The target is a zinc ribbon family protein from Tissierellia.

Target sequence: MSFFNIYVERENMDFYQPILCSFCGKYGRYEAYIEYHVLRFFCIPLFIVKKKFFAVSTCCNNVYLIKNREKGFMIKRKQGHNVFLLEKDLELLTENDCHGTEAAL

Starting nanobody (VHH), numbered sequentially along the chain: EVKLVESGGGLVQPGGSLRLSCAASGSISSFYEMGWYRQTPGKQRDLVADINNGGFTEYGDSVKGRFTISRDNTKNTVYLQMNSLKPEDTAVYYCYGATRSDVLYWGQGTQVTVSS

The predicted pose of the binder on its target:
Amino acid sequence: MSFFNIYVERENMDFYQPILCSFCGKYGRYEAYIEYHVLRFFCIPLFIVKKKFFAVSTCCNNVYLIKNREKGFMIKRKQGHNVFLLEKDLELLTENDCHGTEAAL
Amino acid sequence: EVKLVESGGGLVQPGGSLRLSCAASGSISSFYEMGWYRQTPGKQRDLVADINNGGFTEYGDSVKGRFTISRDNTKNTVYLQMNSLKPEDTAVYYCYGATRSDVLYWGQGTQVTVSS
């Protein structure tokens, strides 16, 4: 049905974790946010299809998927003070250039 | 009180198949999302698969193409069909459910062992 589409809404979850970035060696932080993937009929939202959790590193603006859904939900429920994101919790989605020529495939 | 009850774990040879089931019981009649995580000793739980009440699925990279998640919405039951099992799939498999208010419920876990 061409009248149905998935619309994405993004919200900052007020989570900040200091890091030493492995890409650039600079101090920064992960900032977490949630994306709501919402099925719509024209402009009418019907229901949430998926909730996805992301972290962005402030030093490089790299975007990571938070694969550990338990940690994502804990952050969303304002229990983020009990959460520490490990590199294995994350999947890099968007690599940005922290140092110009060094950020490459 | 809501409980998740897993079944179907066990010992299987490499290349074999298993089907896991997880049923929700208690006062909550539906979950927004249900799925499976797995854990090996000393490691954090990793996503295996999840499915929402609209039938949308997500799989962990190491199981794509081999595992299939399905859901019976009328019974709050999720199934995981595991094919082409490898020794690396050996783990405790935990069922989980997330409500629309983002409350997570976990099952007790079921052992899956893949060895000859």

All structures and binding effects described here are inferred by computation, not observed experimentally.

With N52V+A98L installed, design 1 is predicted to be a poorer binder than the starting nanobody, which serves as the reference until a design improves on it. The mutations remove a polar amide from CDR2 and enlarge a small side chain in CDR3. Neither sequence can be placed reliably on the target, so contacts cannot explain the difference.

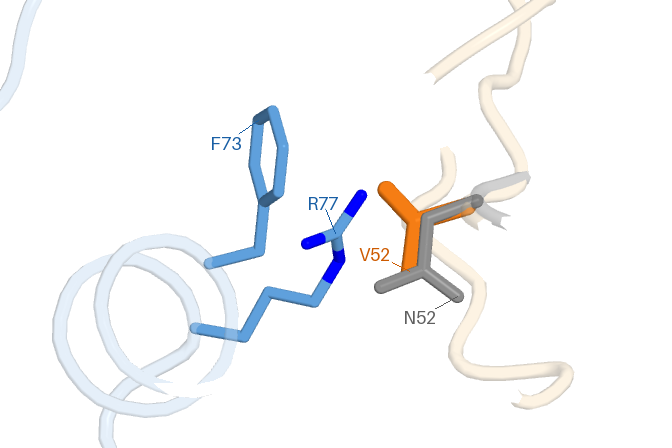
N52V near target F73 and R77, with the old binder laid onto the new pose, the old side chain in gray, the new one in orange and target residues in blue. Only one of the repeated predictions is pictured each time, with dashes for its possible hydrogen bonds; the text counts only contacts that most of the models share.

Upon E33Q+F56L+D102E (design 2), the complex is expected to form less readily. The binder loses a charge in CDR1 and an aromatic ring in CDR2, while an acidic side chain in CDR3 lengthens. The binding mode remains uncertain, and the starting sequence is kept.

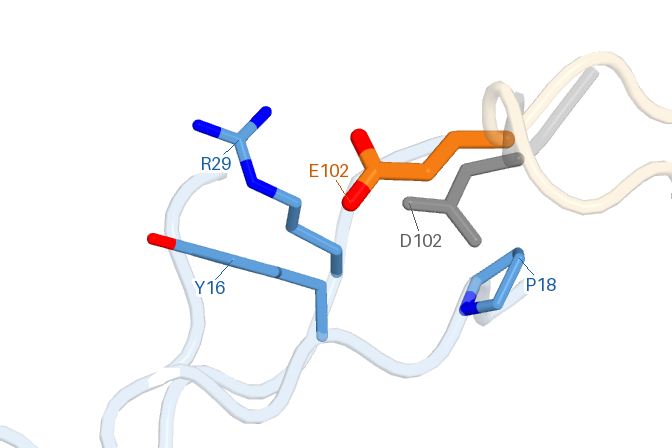
D102E near target Y16, P18 and R29, with the old binder laid onto the new pose.

Given G54S+D102E, design 3 is expected to fall short of the reference. Serine restricts the CDR2 backbone more than glycine does, and D102E recurs from design 2. Without a dependable pose, or either mutation made alone, the cause stays open.

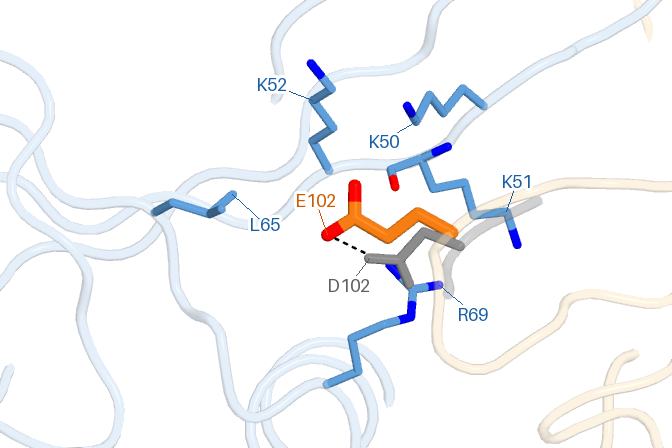
D102E near target K50, K51, K52, L65 and R69, with the old binder laid onto the new pose.

The sequence containing Y32F+L104I (design 4) is predicted to bind about as tightly as the reference, which stays unchanged. Both mutations are conservative, removing a hydroxyl in CDR1 and shifting a side-chain branch in CDR3. The placement is still too uncertain to assign contacts.

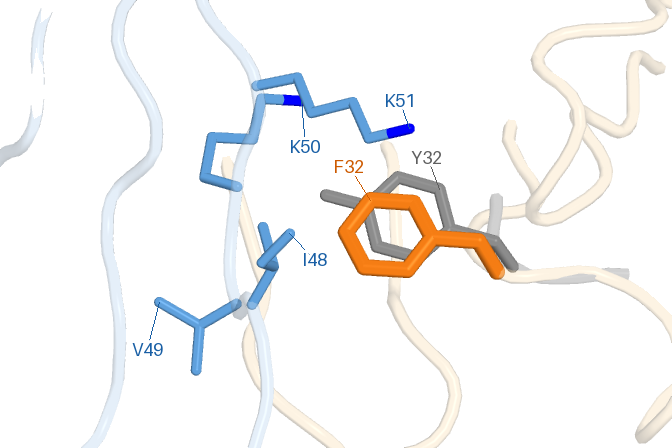
Y32F beside target I48, V49, K50 and K51.

As a result of G54Y+R100E+L104M, predicted affinity increases, and design 5 becomes the reference. A well-defined pose now emerges. In CDR2, Y54 rests against F47 on a target strand, while in CDR3, M104 lies against R69, E70 and F73 on a target helix. Binder E100 only grazes target K51, although replacing a positive charge with a negative one may suit this basic surface. The two packing sites plausibly anchor the binder, but their contributions cannot be separated from that of the charge reversal.

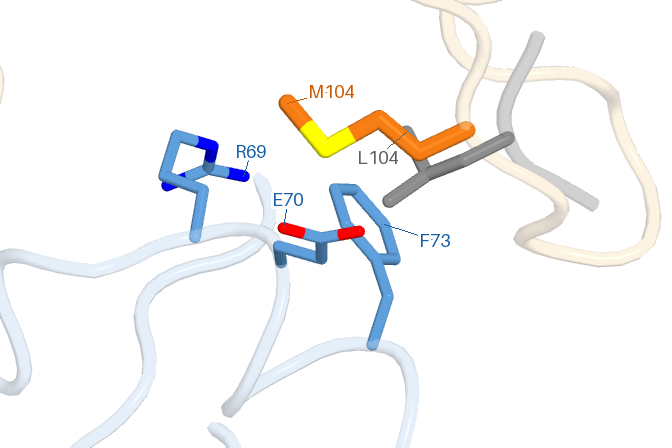
L104M beside target R69, E70 and F73.

With Y54V+V103W+M104W in place, the modelled binder engages the target better, and design 6 is carried forward. Binder V54 still meets target F47. In CDR3, W103 packs against target R77, which valine scarcely reached, and W104 takes over the contacts with target R69, E70 and F73. The broad indole rings probably cover this helix more fully. Elsewhere, binder Y32 and E33 gain contact with target F73, and binder Y37 hydrogen-bonds to the backbone of target R69, while Y32 gives up its hydrogen bond to the backbone of target I48.

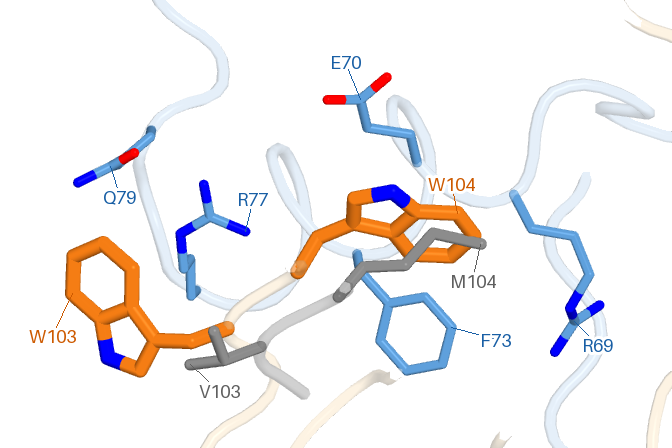
V103W+M104W beside target R69, E70, F73, R77 and Q79.

With N52Y+Y96D installed, design 7 is predicted to be a far inferior binder, and its pose is no longer reliable. In the reference, binder N52 hydrogen-bonds to the backbone of target I48 and V49, a short-range interaction that a bulky tyrosine is unlikely to reproduce. Y96, at the base of CDR3, only brushes target R69, but aspartate there could also unsettle the loop itself.

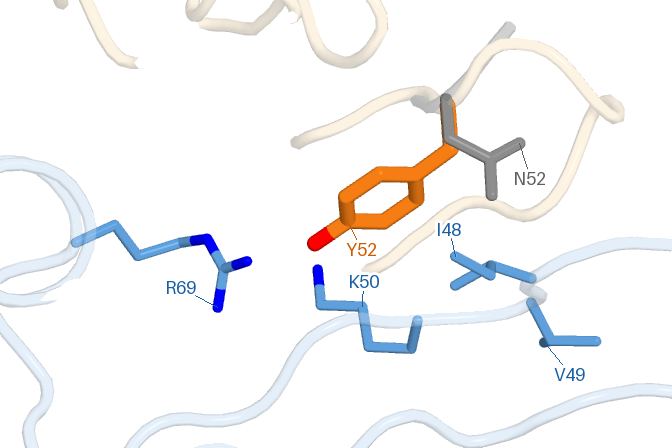
N52Y near target I48, V49, K50 and R69, with the variant laid onto the earlier design's pose.

Upon D50E+N52Y+W104Y (design 8), the complex is expected to form much less readily. The mutations alter the salt bridge from binder D50 to target K50, the backbone hydrogen bonds made by binder N52, and the packing of binder W104 against the target helix. No trustworthy pose remains. N52Y is shared with design 7 and is therefore a suspect, though neither design isolates it.

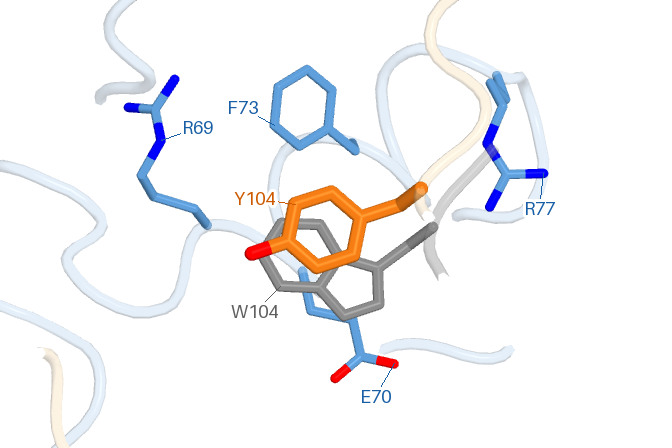
W104Y beside target R69, E70, F73 and R77.

Given F56Y+D102L, design 9 is expected to bind less well than the reference. Binder D102, in CDR3, forms salt bridges with target K51 and K76 and a backbone hydrogen bond to R77. Leucine packs against target F73, K76 and R77 but makes none of these polar interactions, a likely cost among so many positive charges. In CDR2, Y56 contacts target V49 and K50, whereas F56 contacts F47 and V49. The contacts of binder E33 with target F73 and of binder Y37 with target R69 also disappear.

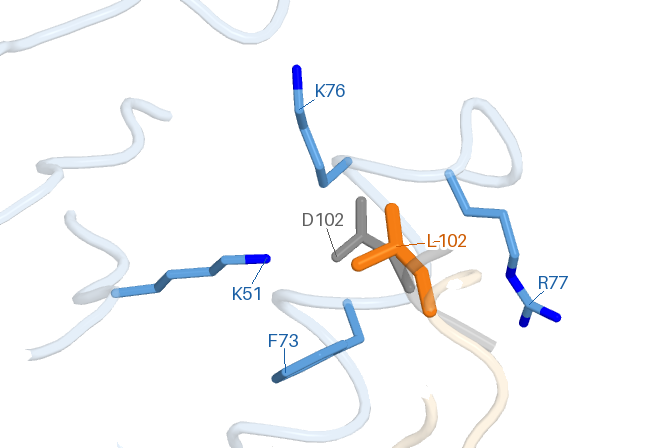
D102L beside target K51, F73, K76 and R77.

The sequence containing Y32W+N52W (design 10) is predicted to bind more loosely. Binder Y32 hydrogen-bonds to the backbone of target K51 and lies against K51 and F73, whereas W32 meets only target I48. Binder W52 leans on target V49 and K50 without the backbone hydrogen bonds of asparagine, and binder E33 loses touch with target F73. Added bulk seems a poor exchange for hydrogen bonding along this strand.

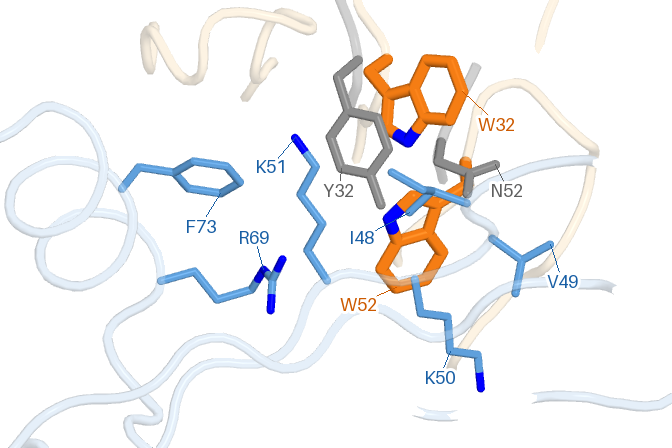
Y32W+N52W beside target I48, V49, K50, K51, R69 and F73.

As a result of F56R+D102N (design 11), computed affinity drops sharply, leaving design 6 as the reference. Arginine puts a positive charge where the binder's phenylalanine meets the hydrophobic target residues F47 and V49. Asparagine keeps roughly the shape of aspartate but lacks the charge that pairs with target K51 and K76. Both mutations make the binder more positive against a basic site, a plausible explanation, although the new pose is too uncertain to confirm it.

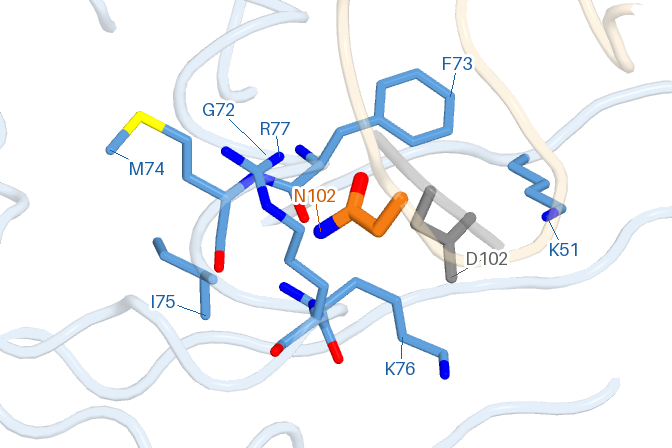
D102N near target K51, F73, K76 and R77, with the variant laid onto the earlier design's pose.

With V54Y+A98V in place, the target is predicted to be engaged better, making design 12 the reference. Both positions keep their partners: binder Y54 contacts target F47, and binder V98 contacts target F73. The larger side chains may fill these hydrophobic sites more completely. Binder E33 also trades its contact with target F73 for a salt bridge to K50, while binder Y37 loses its hydrogen bond to target R69. Neither mutation can be credited alone.

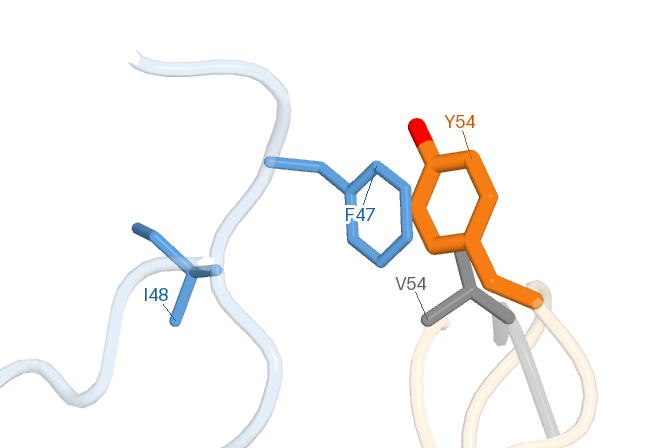
V54Y beside target F47 and I48.

With D50Q+Y54L installed, design 13 is predicted to be a weaker binder. Binder Q50 hydrogen-bonds to and packs against target R69, but target K50 loses its salt bridges to binder positions 50 and 33. Binder L54 retains target F47 and also reaches V49. The contact of binder F56 with target F47 and the salt bridge from binder D102 to target K76 are lost as well. The new neutral contacts apparently fail to replace the charge pairing.

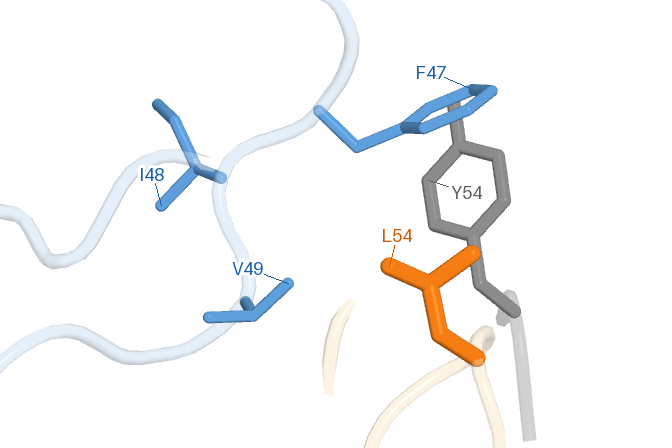
Y54L beside target F47, I48 and V49.

Upon Y54L+S101W (design 14), the complex is expected to form about as readily, and neither mutation is kept. Binder L54 maintains contact with target F47, while W101 in CDR3, like the serine it replaces, hardly reaches target R77. Binder F56 again loses target F47, and binder D102 its bridge to target K76, here without an evident penalty. This points to D50Q as the likelier liability in design 13, unless S101W compensates in some way.

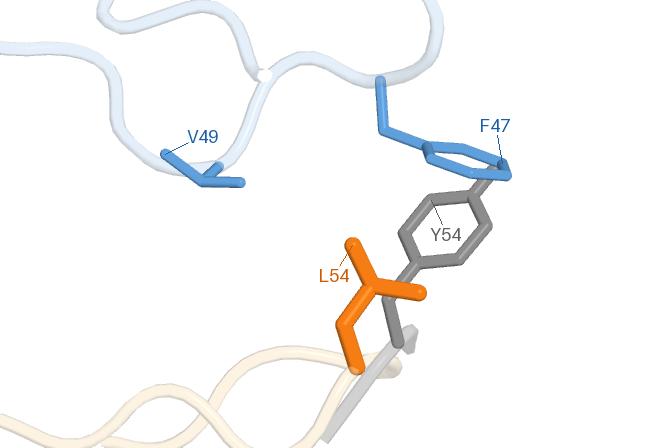
Y54L beside target F47 and V49.

Given N52Y+W103E, design 15 is expected to fall short of the reference. Binder Y52 packs against target V49 and K50 and hydrogen-bonds to R69, but the bond to the V49 backbone disappears, as do the salt bridges from binder E33 and D50 to target K50. The ring may be crowding this charged cluster. Binder E103 lies against target R77 without forming a salt bridge, so the indole is given up with no specific charge pairing in return.

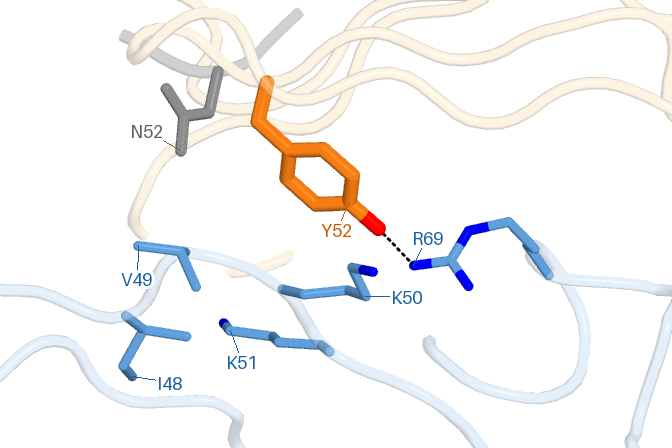
N52Y beside target I48, V49, K50, K51 and R69.

The sequence containing N52V+S101E+D102Y (design 16) is modelled to bind more loosely. Binder V52 has no side-chain amide for hydrogen bonding and only skims target V49, and binder E101 remains at the fringe of target R77. Binder Y102 fits against target K51, F73, K76 and R77, with a hydrogen bond to K51 and a backbone hydrogen bond to R77, but forfeits the salt bridges of aspartate. Binder E33 also loses its bridge to target K50. Packing again seems not to offset the polar interactions lost.

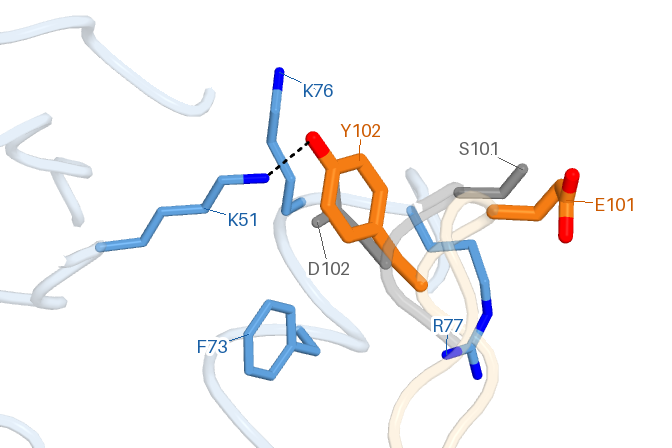
S101E+D102Y beside target K51, F73, K76 and R77.

As a result of Y32F+Y54F, predicted affinity rises, and design 17 replaces design 12 as the reference. Each mutation removes a hydroxyl while keeping the ring. Binder F32 contacts target I48 and K51, where tyrosine contacts K51 and F73, and binder F54 stays against target F47. Neither tyrosine hydrogen-bonds to the target in design 12, so phenylalanine may be easier to bury, though the modest change in contacts does not itself explain the gain.

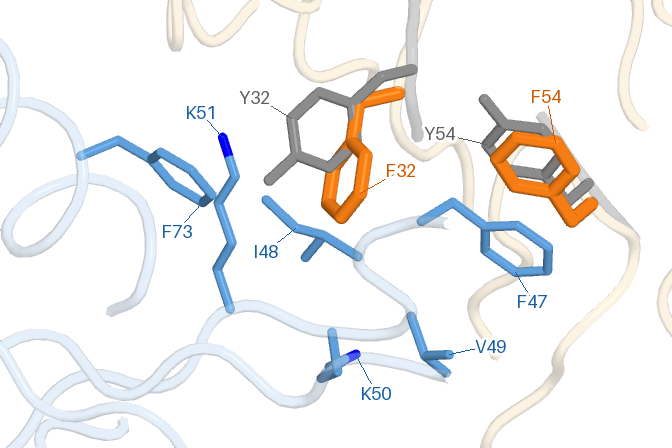
Y32F+Y54F beside target F47, I48, V49, K50, K51 and F73.

With D50N+N52H+D102E in place (design 18), the target is predicted to be engaged far worse, and the pose shifts. Binder N50 loses the salt bridge to target K50 and merely brushes R69. Binder H52 rests on target K50 without bonding to the V49 backbone, and binder E102 keeps the bridge to target K51 but not to K76. Binder E33 also loses its bridge to target K50. Binder F54 gains target V49, binder F56 exchanges target F47 for I6, and binder D61 approaches the like-charged target E91. Even chemically similar replacements appear, in combination, to disrupt the polar network.

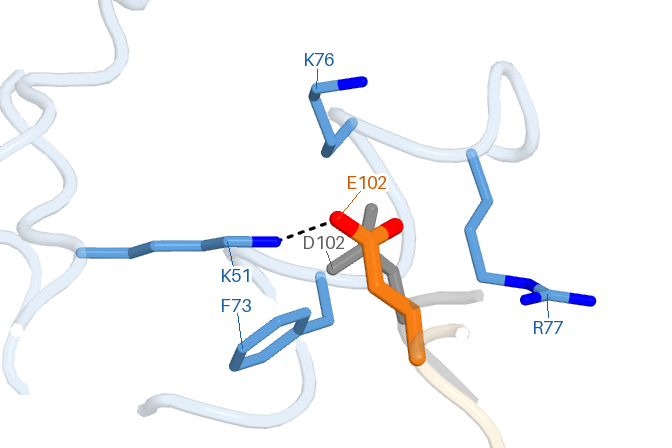
D102E beside target K51, F73, K76 and R77.

The best design overall is design 17, which differs from the start by Y32F+G54F+A98V+R100E+V103W+L104W. It is predicted to bind far better than the starting nanobody, with a confidently modelled interface.

Final sequence: EVKLVESGGGLVQPGGSLRLSCAASGSISSFFEMGWYRQTPGKQRDLVADINNFGFTEYGDSVKGRFTISRDNTKNTVYLQMNSLKPEDTAVYYCYGVTESDWWYWGQGTQVTVSS

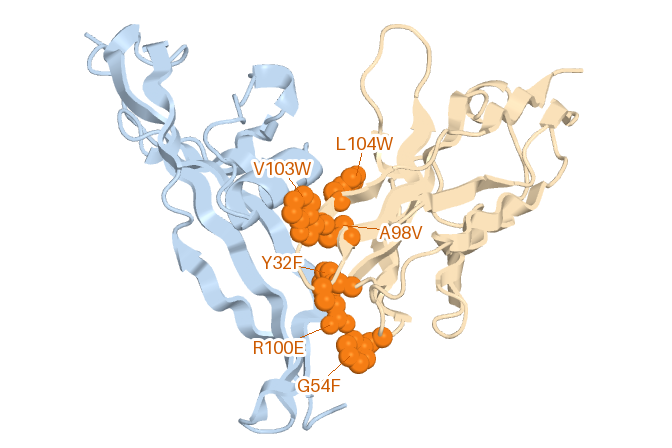
The whole final complex, with the target in pale blue, the binder in pale orange and the side chains that differ from the start as orange spheres.

The predictions favor a binder that pairs acidic side chains with the target's basic residues and covers the neighboring strand and helix with hydrophobic ones. Binder E33, D50 and E58 converge on target K50, with E33 also bridging to target R69, while binder D102 pairs with target K51 and K76. Binder position 52 is best served by asparagine, whose small amide hydrogen-bonds to the target backbone at V49.

Along the strand, the favored binder residues are phenylalanines: F32 against target I48 and K51, F54 against F47, and F56 against F47 and V49. Position 54 is comparatively tolerant, since valine, leucine and tyrosine also reach target F47. Along the helix, binder V98 meets target F73, binder W103 covers target R77, and binder W104 spans target R69, E70 and F73. Framework W106 and Q44 add contacts with target E70 and K88, respectively, whereas binder positions 100 and 101 make little direct contact.

The predictions argue against neutralizing or lengthening binder D50 and D102, replacing N52 with a hydrophobic or bulky residue, and placing a positive charge at position 56. Every design altering position 50, 52 or 102 is predicted to bind worse, although these mutations always come with others, so their individual costs remain inferences.